# Mutating a nanobody against a Bacteroidota DUF4240 protein

The target, a DUF4240 domain-containing protein from Bacteroidota (possibly one domain of it): MKWYAVRRLVRDRFGKRPDLNAILYLIGINELGMIKDSFEKEEKEDLMHIAICRLFSQDGYFEYQGRDDEGWPHYTTIKPFPKSNLKEQEELIKKRVVQYFEDERLIGE

The starting nanobody: QVQLVESGGALVQPGGSLRLSCAASGFTVGNYYMRWYRQAPGKEREWVAGMLPILGITSYEDSVKGRFTISRDDARNTVYLQMNSLKPEDTAVYYCNVKDRADYWGQGTQVTVSS

Modelled complex:
């Protein structure tokens, strides 16, 4: 439902319908907040990691620790993520992505 | 206390295969960002592959993509690097890494690809 609104927004903005990995990458770029022409493969995965940490920090799984000298946000793990099957994990991540886009005022309620 | 112990490094011929293991203690590998790096003589340590927490999303450096596979066994709390179609350019000490507030490294395991 609202998940498709997020995907449509990203498609309309960037010209192709994204998978979850692409959306996590974009969230990571938004959290980084710097303009850069391209990221290396390691940096792209680091950005997706930042996105996961940001999405679940409100639940207390990760805690924001500030930015390093290069401006990259860092998190530390606070508690283990609940065991669940991959479908349940994916649905929870999608729900947090929708919440993020709503909180950033990128989509409506 | 976080500890990482790599094993499985060996001398192999070009085209051969190896499986590296990274046994972890002090944390559960599935909840953390786990990475493999390597360092060849006279070169800087370079990223090889990574696995994100939770869903286990993986990424690879271009020169190893399609040849190397990162995986984990949650029951054994171990991360693996399956290396196929090995080339002399893959010769390096391979390091396991966990990223949290700080980076934690193992001691490394030597991989040598030579005739």
């Amino acid at each position: 439902m609202k998940w498709y609104a997020v995907r449509r927004l990203v498609r309309d903005r960037f010209g192709k319908r994204p998978d979850l990995n692409a959306i996590l990458y974009l969230i990571g770029i938004n959290e980084l907040g710097m303009i850069k022409d391209s990221f290396e493969k390691e940096e792209k995965e680091d950005l997706m990691h930042i996105a996961i940490c940001r999405l679940f920090s409100q639940d207390g799984y990760f805690e924001y620790q500030g930015r390093d000298d290069e401006g990259w946000p860092h998190y530390t793990t606070i508690k283990p993520f609940p065991k669940s099957n991959l479908k349940e994990q994916e649905e929870l991540i999608k729900k947090r992505v929708v919440q993020y886009f709503e909180d950033e005022r990128l989509i409506g309620e | 206390q976080v500890q990482l112990v790599e094993s499985g490094g060996a001398l192999v011929q070009p085209g051969g295969s190896l499986r590296l293991s990274c046994a972890a203690s002090g944390f559960t590998v599935g909840n953390y960002y786990m990475r493999w790096y390597r360092q060849a003589p006279g070169k800087e340590r370079e990223w090889v592959a990574g696995m994100l927490p939770i869903l286990g999303i993986t990424s690879y450096e271009d020169s190893v993509k399609g040849r190397f596979t990162i995986s984990r066994d949650d029951a054994r709390n171990t991360v693996y690097l399956q290396m196929n179609s090995l080339k002399p350019e893959d010769t390096a000490v391979y390091y396991c890494n966990v990223k949290d507030r700080a980076d934690y490294w193992g001691q490394g395991t030597q991989v040598t690809v030579s005739s």

The site combined a helical surface carrying target Lys41, Glu42, Glu45, Asp46 and His49, a strand from His74 to Thr77, and a largely nonpolar patch around Ile52, Phe81 and Ile93. The binder's CDR1 and framework met the charged helix, CDR2 reached the patch, and CDR3 lay against the strand. Numbering is sequential along each chain and follows no antibody scheme. All structures and binding outcomes here were computed, and none was measured.

## Design 1: R35Q and D100N

Predicted binding strength for the R35Q/D100N variant was far lower than for the parent sequence, here the starting nanobody. Binder Arg35 had formed salt bridges with target Glu42 and Asp46, while Asp100 had hydrogen-bonded to target Thr76 and Thr77. Both mutations replaced a charge with a neutral amide, plausibly weakening these anchors, but the complex could not be modelled reliably.

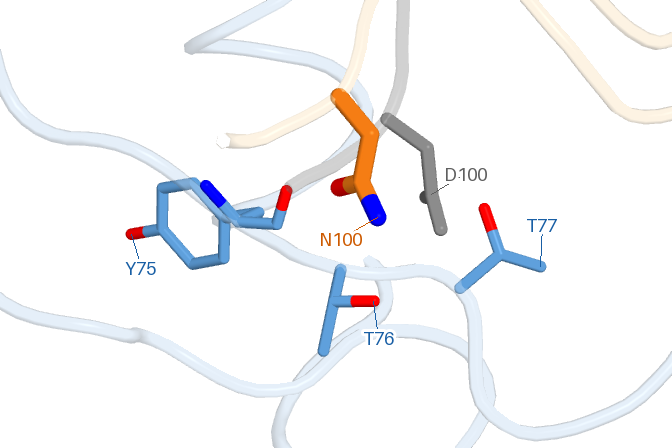
D100N laid onto the parent pose near target Tyr75, Thr76 and Thr77, with the old side chain gray, the new one orange and target residues blue. Only one of the repeated predictions is pictured each time, with dashes for its possible hydrogen bonds; the description keeps to bonds found in a majority of the models.

## Design 2: G50H and I54F

Versus the parent sequence, G50H with I54F was predicted to bind much worse. Binder Gly50 had only grazed target Glu45, and Ile54 had nestled against target Phe56, Phe81 and Gln89. Either new ring may have crowded the interface, though no dependable pose emerged to show it.

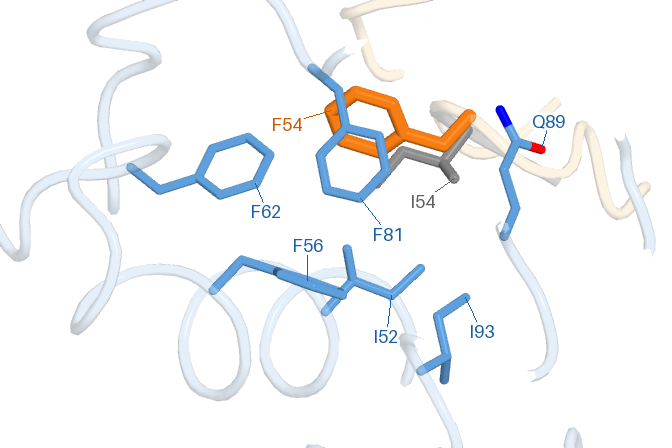
I54F superimposed on the parent pose among target Ile52, Phe56, Phe81, Gln89 and Ile93.

## Design 3: N31R, Y32F and Y33V

The N31R/Y32F/Y33V mutant looked like a large step backward in predicted binding. Binder Asn31 had contacted target Pro80 and Phe81, and Tyr32 had rested on Thr77. Tyr33 had spanned target Glu45, Asp46 and His49, hydrogen-bonding to Asp46. Valine lacks that reach and the hydroxyl, making it a suspect, but the pose was uncertain and the mutations came together.

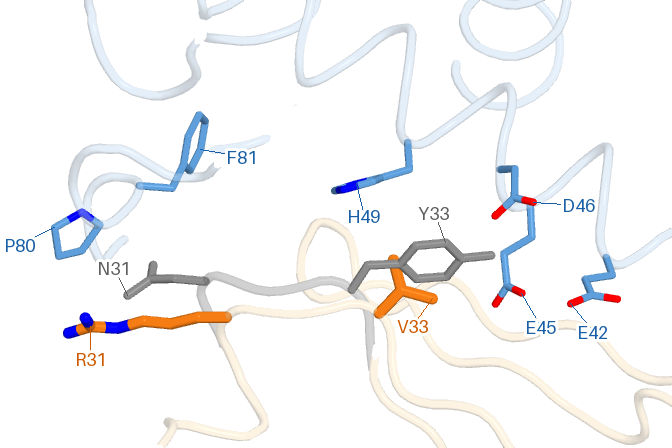
Y33V and N31R with target Glu45, Asp46, His49, Pro80 and Phe81.

## Design 4: N31F, I57H and R101N

Following N31F, I57H and R101N, the target was expected to be bound far less well than by the parent sequence. Phenylalanine could not replicate binder Asn31's hydrogen bond to the target Phe81 backbone. Binder Ile57 had touched target Asn21, and Arg101 had hydrogen-bonded to target Gln65. Without a credible pose, the cause remained open.

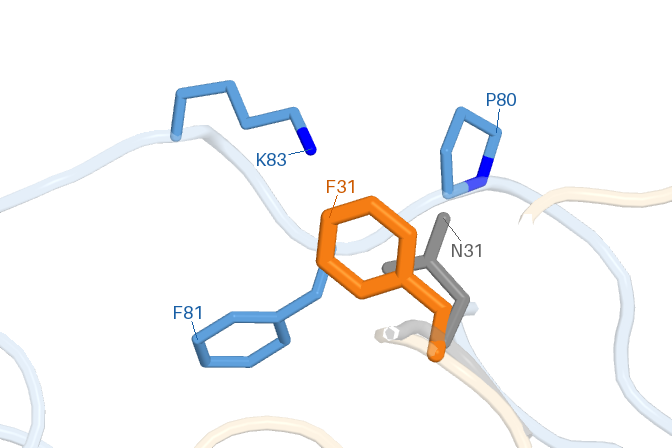
N31F placed on the parent pose beside target Pro80, Phe81 and Lys83.

## Design 5: S59D and D100Y

With S59D and D100Y in place, the binder was predicted to hold the target much more loosely, and its position became uncertain. Binder Ser59 had sat against target Glu45, where aspartate would risk charge repulsion. Tyrosine probably could not reproduce binder Asp100's short-range hydrogen bonds to target Thr76 and Thr77.

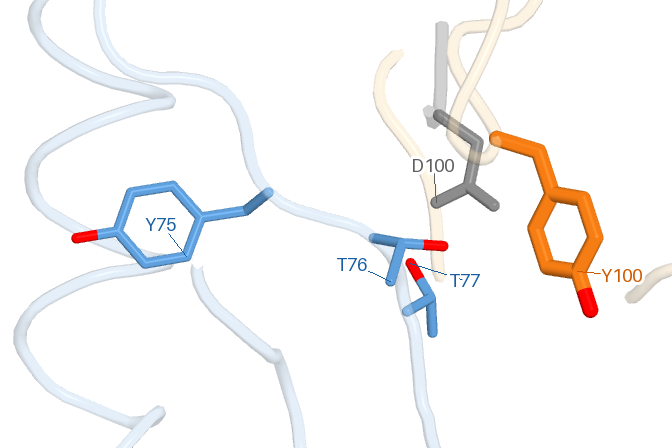
D100Y overlaid on the parent pose beside target Tyr75, Thr76 and Thr77.

## Design 6: L52I and R101G

Predicted binding strength for the L52I/R101G variant was higher than for the parent sequence, and both mutations were carried forward. Binder position 52 still touched target Glu45, Met48 and His49, but no longer target Ile52. At binder position 101, Arg's bond to target Gln65 gave way to Gly backbone hydrogen bonds with target His74 and Tyr75. Glycine's flexibility may have let CDR3 pair with the strand, outweighing contacts lost elsewhere, although its effect was not isolated.

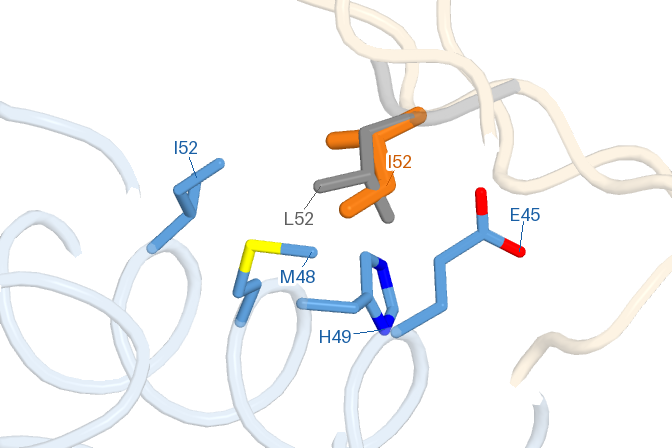
L52I against target Glu45, Met48, His49 and Ile52.

## Design 7: N31D, I52L and L55G

Versus the parent sequence, N31D with I52L and L55G was predicted to bind better, and it became the new parent. Binder Asp31 stayed against target Pro80, and the restored Leu52 kept the same partners as isoleucine. Gly55 gave up leucine's packing with target Leu20, Gln89, Glu90 and Ile93 but retained the backbone hydrogen bond to Gln89. Binder Pro53 gained contact with target Phe81, perhaps because CDR2 settled differently. The contacts did not clearly explain the gain.

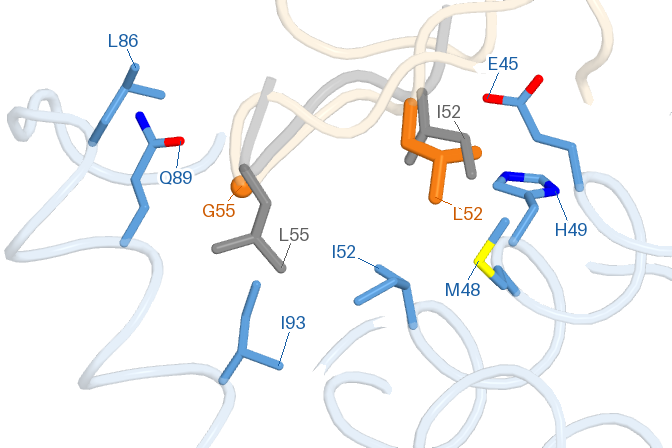
L55G and I52L with target Glu45, Met48, His49, Gln89 and Ile93.

## Design 8: P53V, G55D and G56Q

The P53V/G55D/G56Q mutant looked like a major setback in the predictions and yielded no trustworthy pose. Binder Pro53 had leaned on target Phe81, Gly55 had bonded to Gln89, and Gly56 had skimmed Leu86 and Gln89. Proline and glycine have unusual backbone preferences, so replacing them together may have reshaped CDR2.

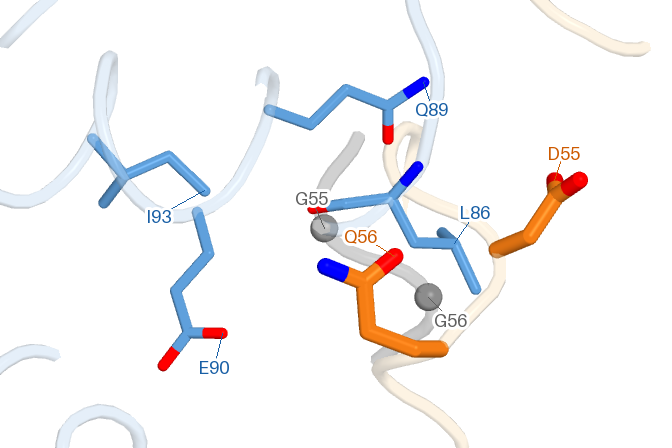
G55D and G56Q laid onto the parent pose near target Leu86, Gln89, Glu90 and Ile93.

## Design 9: I54E and G56S

Following I54E and G56S, the target was predicted to be bound much more weakly than by the parent sequence. Binder Ile54 had packed against target Ile52, Phe81, Gln89 and Ile93, whereas glutamate kept only Ile93. Binder Ser56 gained contact with target Leu86, but Gly55 lost its bond to Gln89. Placing a charge in a largely nonpolar pocket was the likeliest cost.

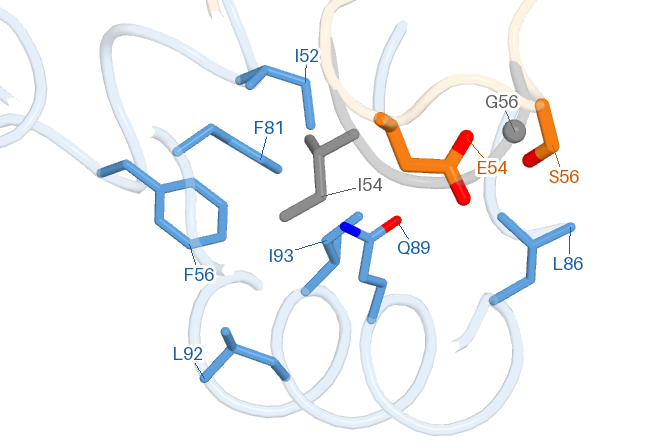
I54E and G56S among target Ile52, Phe81, Leu86, Gln89 and Ile93.

## Design 10: D31N and K99N

Once D31N and K99N were introduced, the binder was expected to hold the target about as before, so the parent sequence was kept. Binder Asn31 remained on target Pro80 and added a hydrogen bond to the Phe81 backbone. Asn99, like lysine, only brushed target His49 and His74. The added bond brought no evident net benefit.

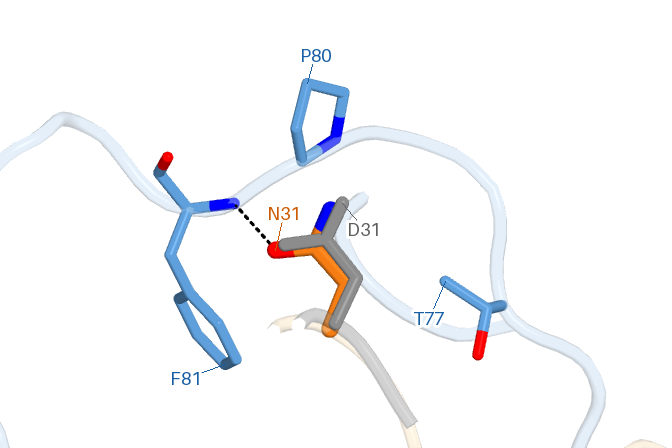
D31N beside target Thr77, Pro80 and Phe81.

## Design 11: G55L and G101L

Computed binding strength for the G55L/G101L variant was far below that of the parent sequence. Binder Leu55 regained packing with target Gln89, Glu90 and Ile93. Leu101, however, lost glycine's backbone bonds to target His74 and Tyr75 and found no stable partner. Since Leu55 had been tolerated in design 6, the lost strand pairing seemed the more probable cause.

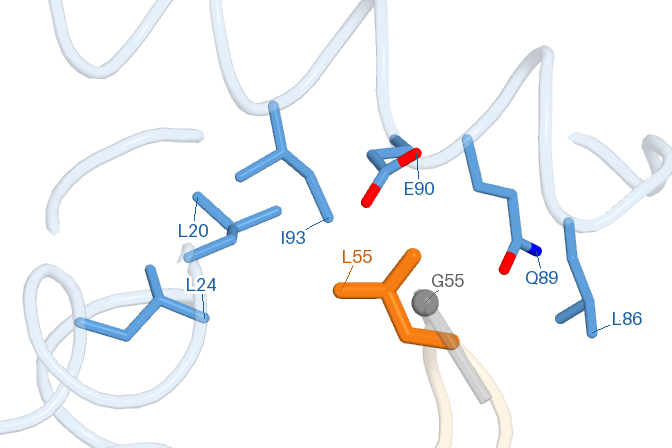
G55L near target Leu86, Gln89, Glu90 and Ile93.

## Design 12: Y32F, R35I and P53K

Versus the parent sequence, Y32F with R35I and P53K was predicted to bind far worse, with no reliable pose. Binder Phe32 kept a ring at the position facing target Thr77. Ile35, by contrast, could not form salt bridges with target Glu42 and Asp46, and Lys53 put a charge where proline had met target Phe81. Either could have been costly.

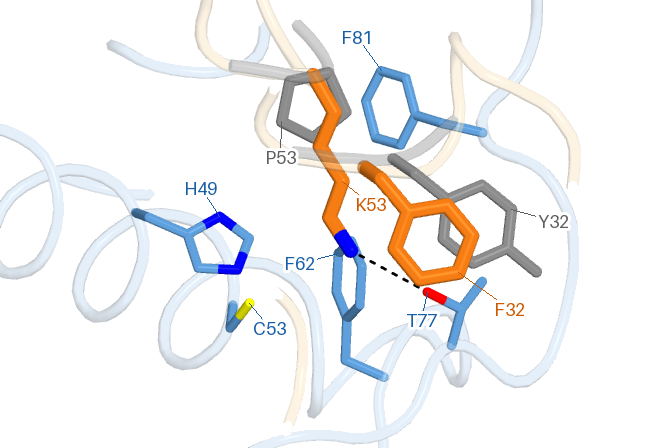
P53K and Y32F with target His49, Phe62, Thr77 and Phe81.

## Design 13: Y33I and L52F

The Y33I/L52F mutant looked like a steep decline in modelled binding, and its placement was unresolved. Isoleucine removed binder Tyr33's ring and its hydrogen bonding to target Asp46. Phenylalanine may have been too bulky for the space binder Leu52 had occupied against target Glu45, Met48 and His49.

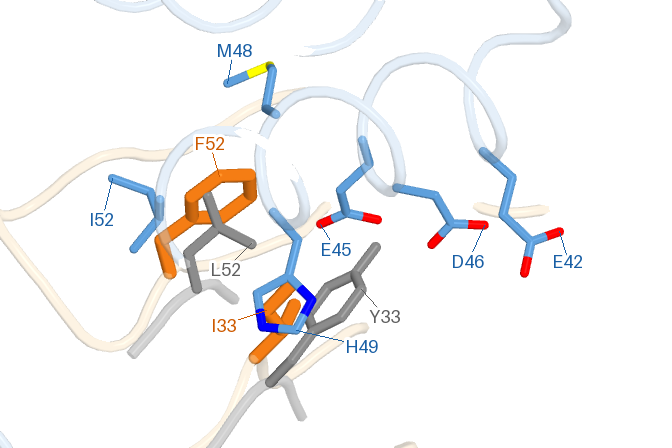
L52F and Y33I with target Glu45, Asp46, Met48 and His49.

## Design 14: I54E and K99N

Following I54E and K99N, the target was expected to be bound far more poorly than by the parent sequence. No convincing pose was found. Binder Lys99 had been peripheral, and asparagine there had appeared harmless in design 10. That pointed again to glutamate displacing binder Ile54 from the pocket of target Ile52, Phe81 and Ile93.

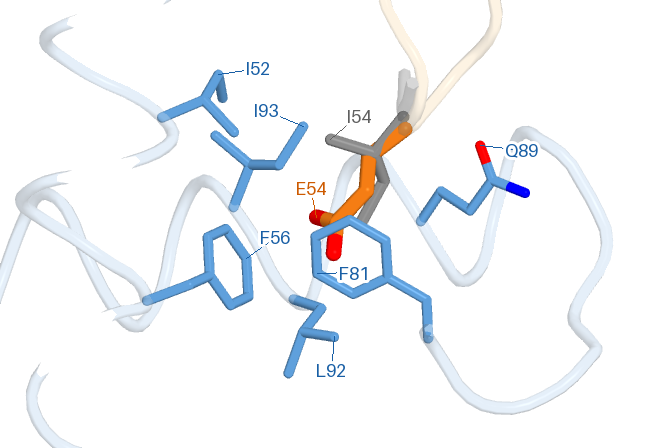
I54E superimposed on the parent pose among target Ile52, Phe81, Gln89 and Ile93.

## Design 15: Y32H and K99L

With Y32H and K99L, the binder was predicted to hold the target more tightly, and both mutations were retained. Binder His32 rested on target Thr77 as tyrosine had, and Leu99 still only grazed target His49 and His74. Nearby, binder Asp31 gained hydrogen bonds to target Thr77 and the Phe81 backbone, while Asp100 lost its bond to the Thr77 side chain. The smaller ring may have let CDR1 settle closer, but the mutated residues' own contacts did not explain the improvement.

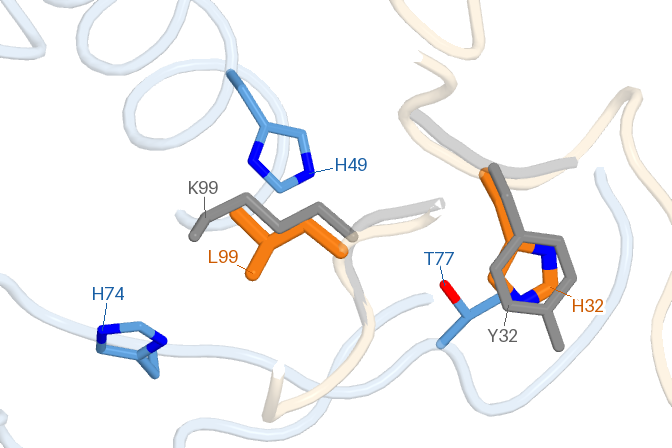
Y32H and K99L with target His49, His74 and Thr77.

## Design 16: Y33W and P53L

Predicted binding strength for the Y33W/P53L variant was much lower than for the parent sequence, and the complex was too uncertain to interpret. Tryptophan is larger than binder Tyr33 and lacks its hydroxyl, which may have disturbed the fit at target Asp46. Leucine removed the backbone constraint of binder Pro53 beside target Phe81.

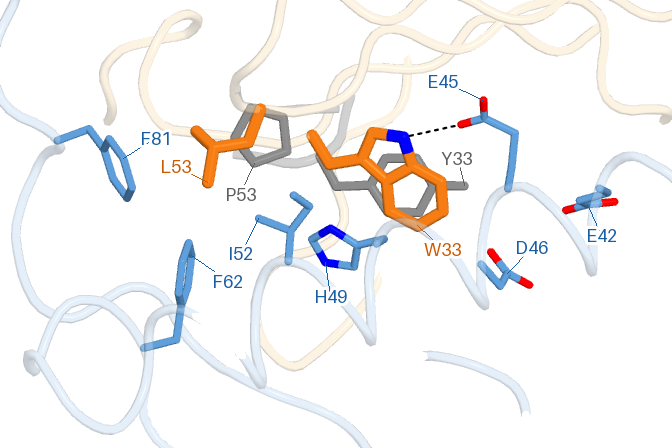
Y33W and P53L with target Glu45, Asp46, His49 and Phe81.

## The resulting nanobody

Design 15 was the best overall: QVQLVESGGALVQPGGSLRLSCAASGFTVGDHYMRWYRQAPGKEREWVAGMLPIGGITSYEDSVKGRFTISRDDARNTVYLQMNSLKPEDTAVYYCNVLDGADYWGQGTQVTVSS

It differed from the start by N31D, Y32H, L55G, K99L and R101G. Its predicted binding was far better than the starting nanobody's, and its interface was modelled with confidence.

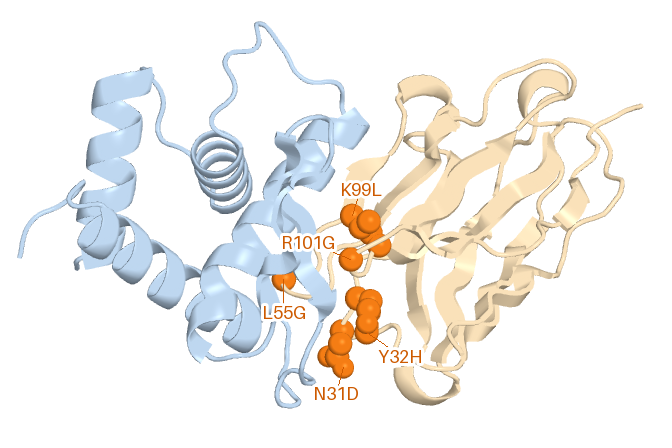
The final complex, with the target pale blue, the binder pale orange and side chains that differ from the start as orange spheres.

## What the target wants from a binder

At the charged helix, the predictions favored a positive Arg35 facing target Glu42 and Asp46, and Tyr33 offering both a ring and a hydrogen bond to Asp46. Binder Tyr37, Trp47 and Asp62 supported this region at target Lys41 and Glu42, and a small, neutral Ser59 suited target Glu45.

In CDR2, they favored leucine or isoleucine at binder position 52, followed by Pro53 and an aliphatic Ile54 in the pocket around target Phe81 and Ile93. Glycine sufficed at position 55. Along the target strand, they favored binder Asp100 bonding to Thr77 and Gly101 pairing with His74 and Tyr75. Asp or Asn served at binder position 31, and His32 with Leu99 was preferred as a pair.

The clearest thing to avoid was a negative charge at binder position 54. Every design that replaced binder Tyr33, Arg35, Pro53 or Asp100 also fared far worse in the predictions, as did the one replacing Gly101. Because mutations always came in groups, these preferences remain inferences.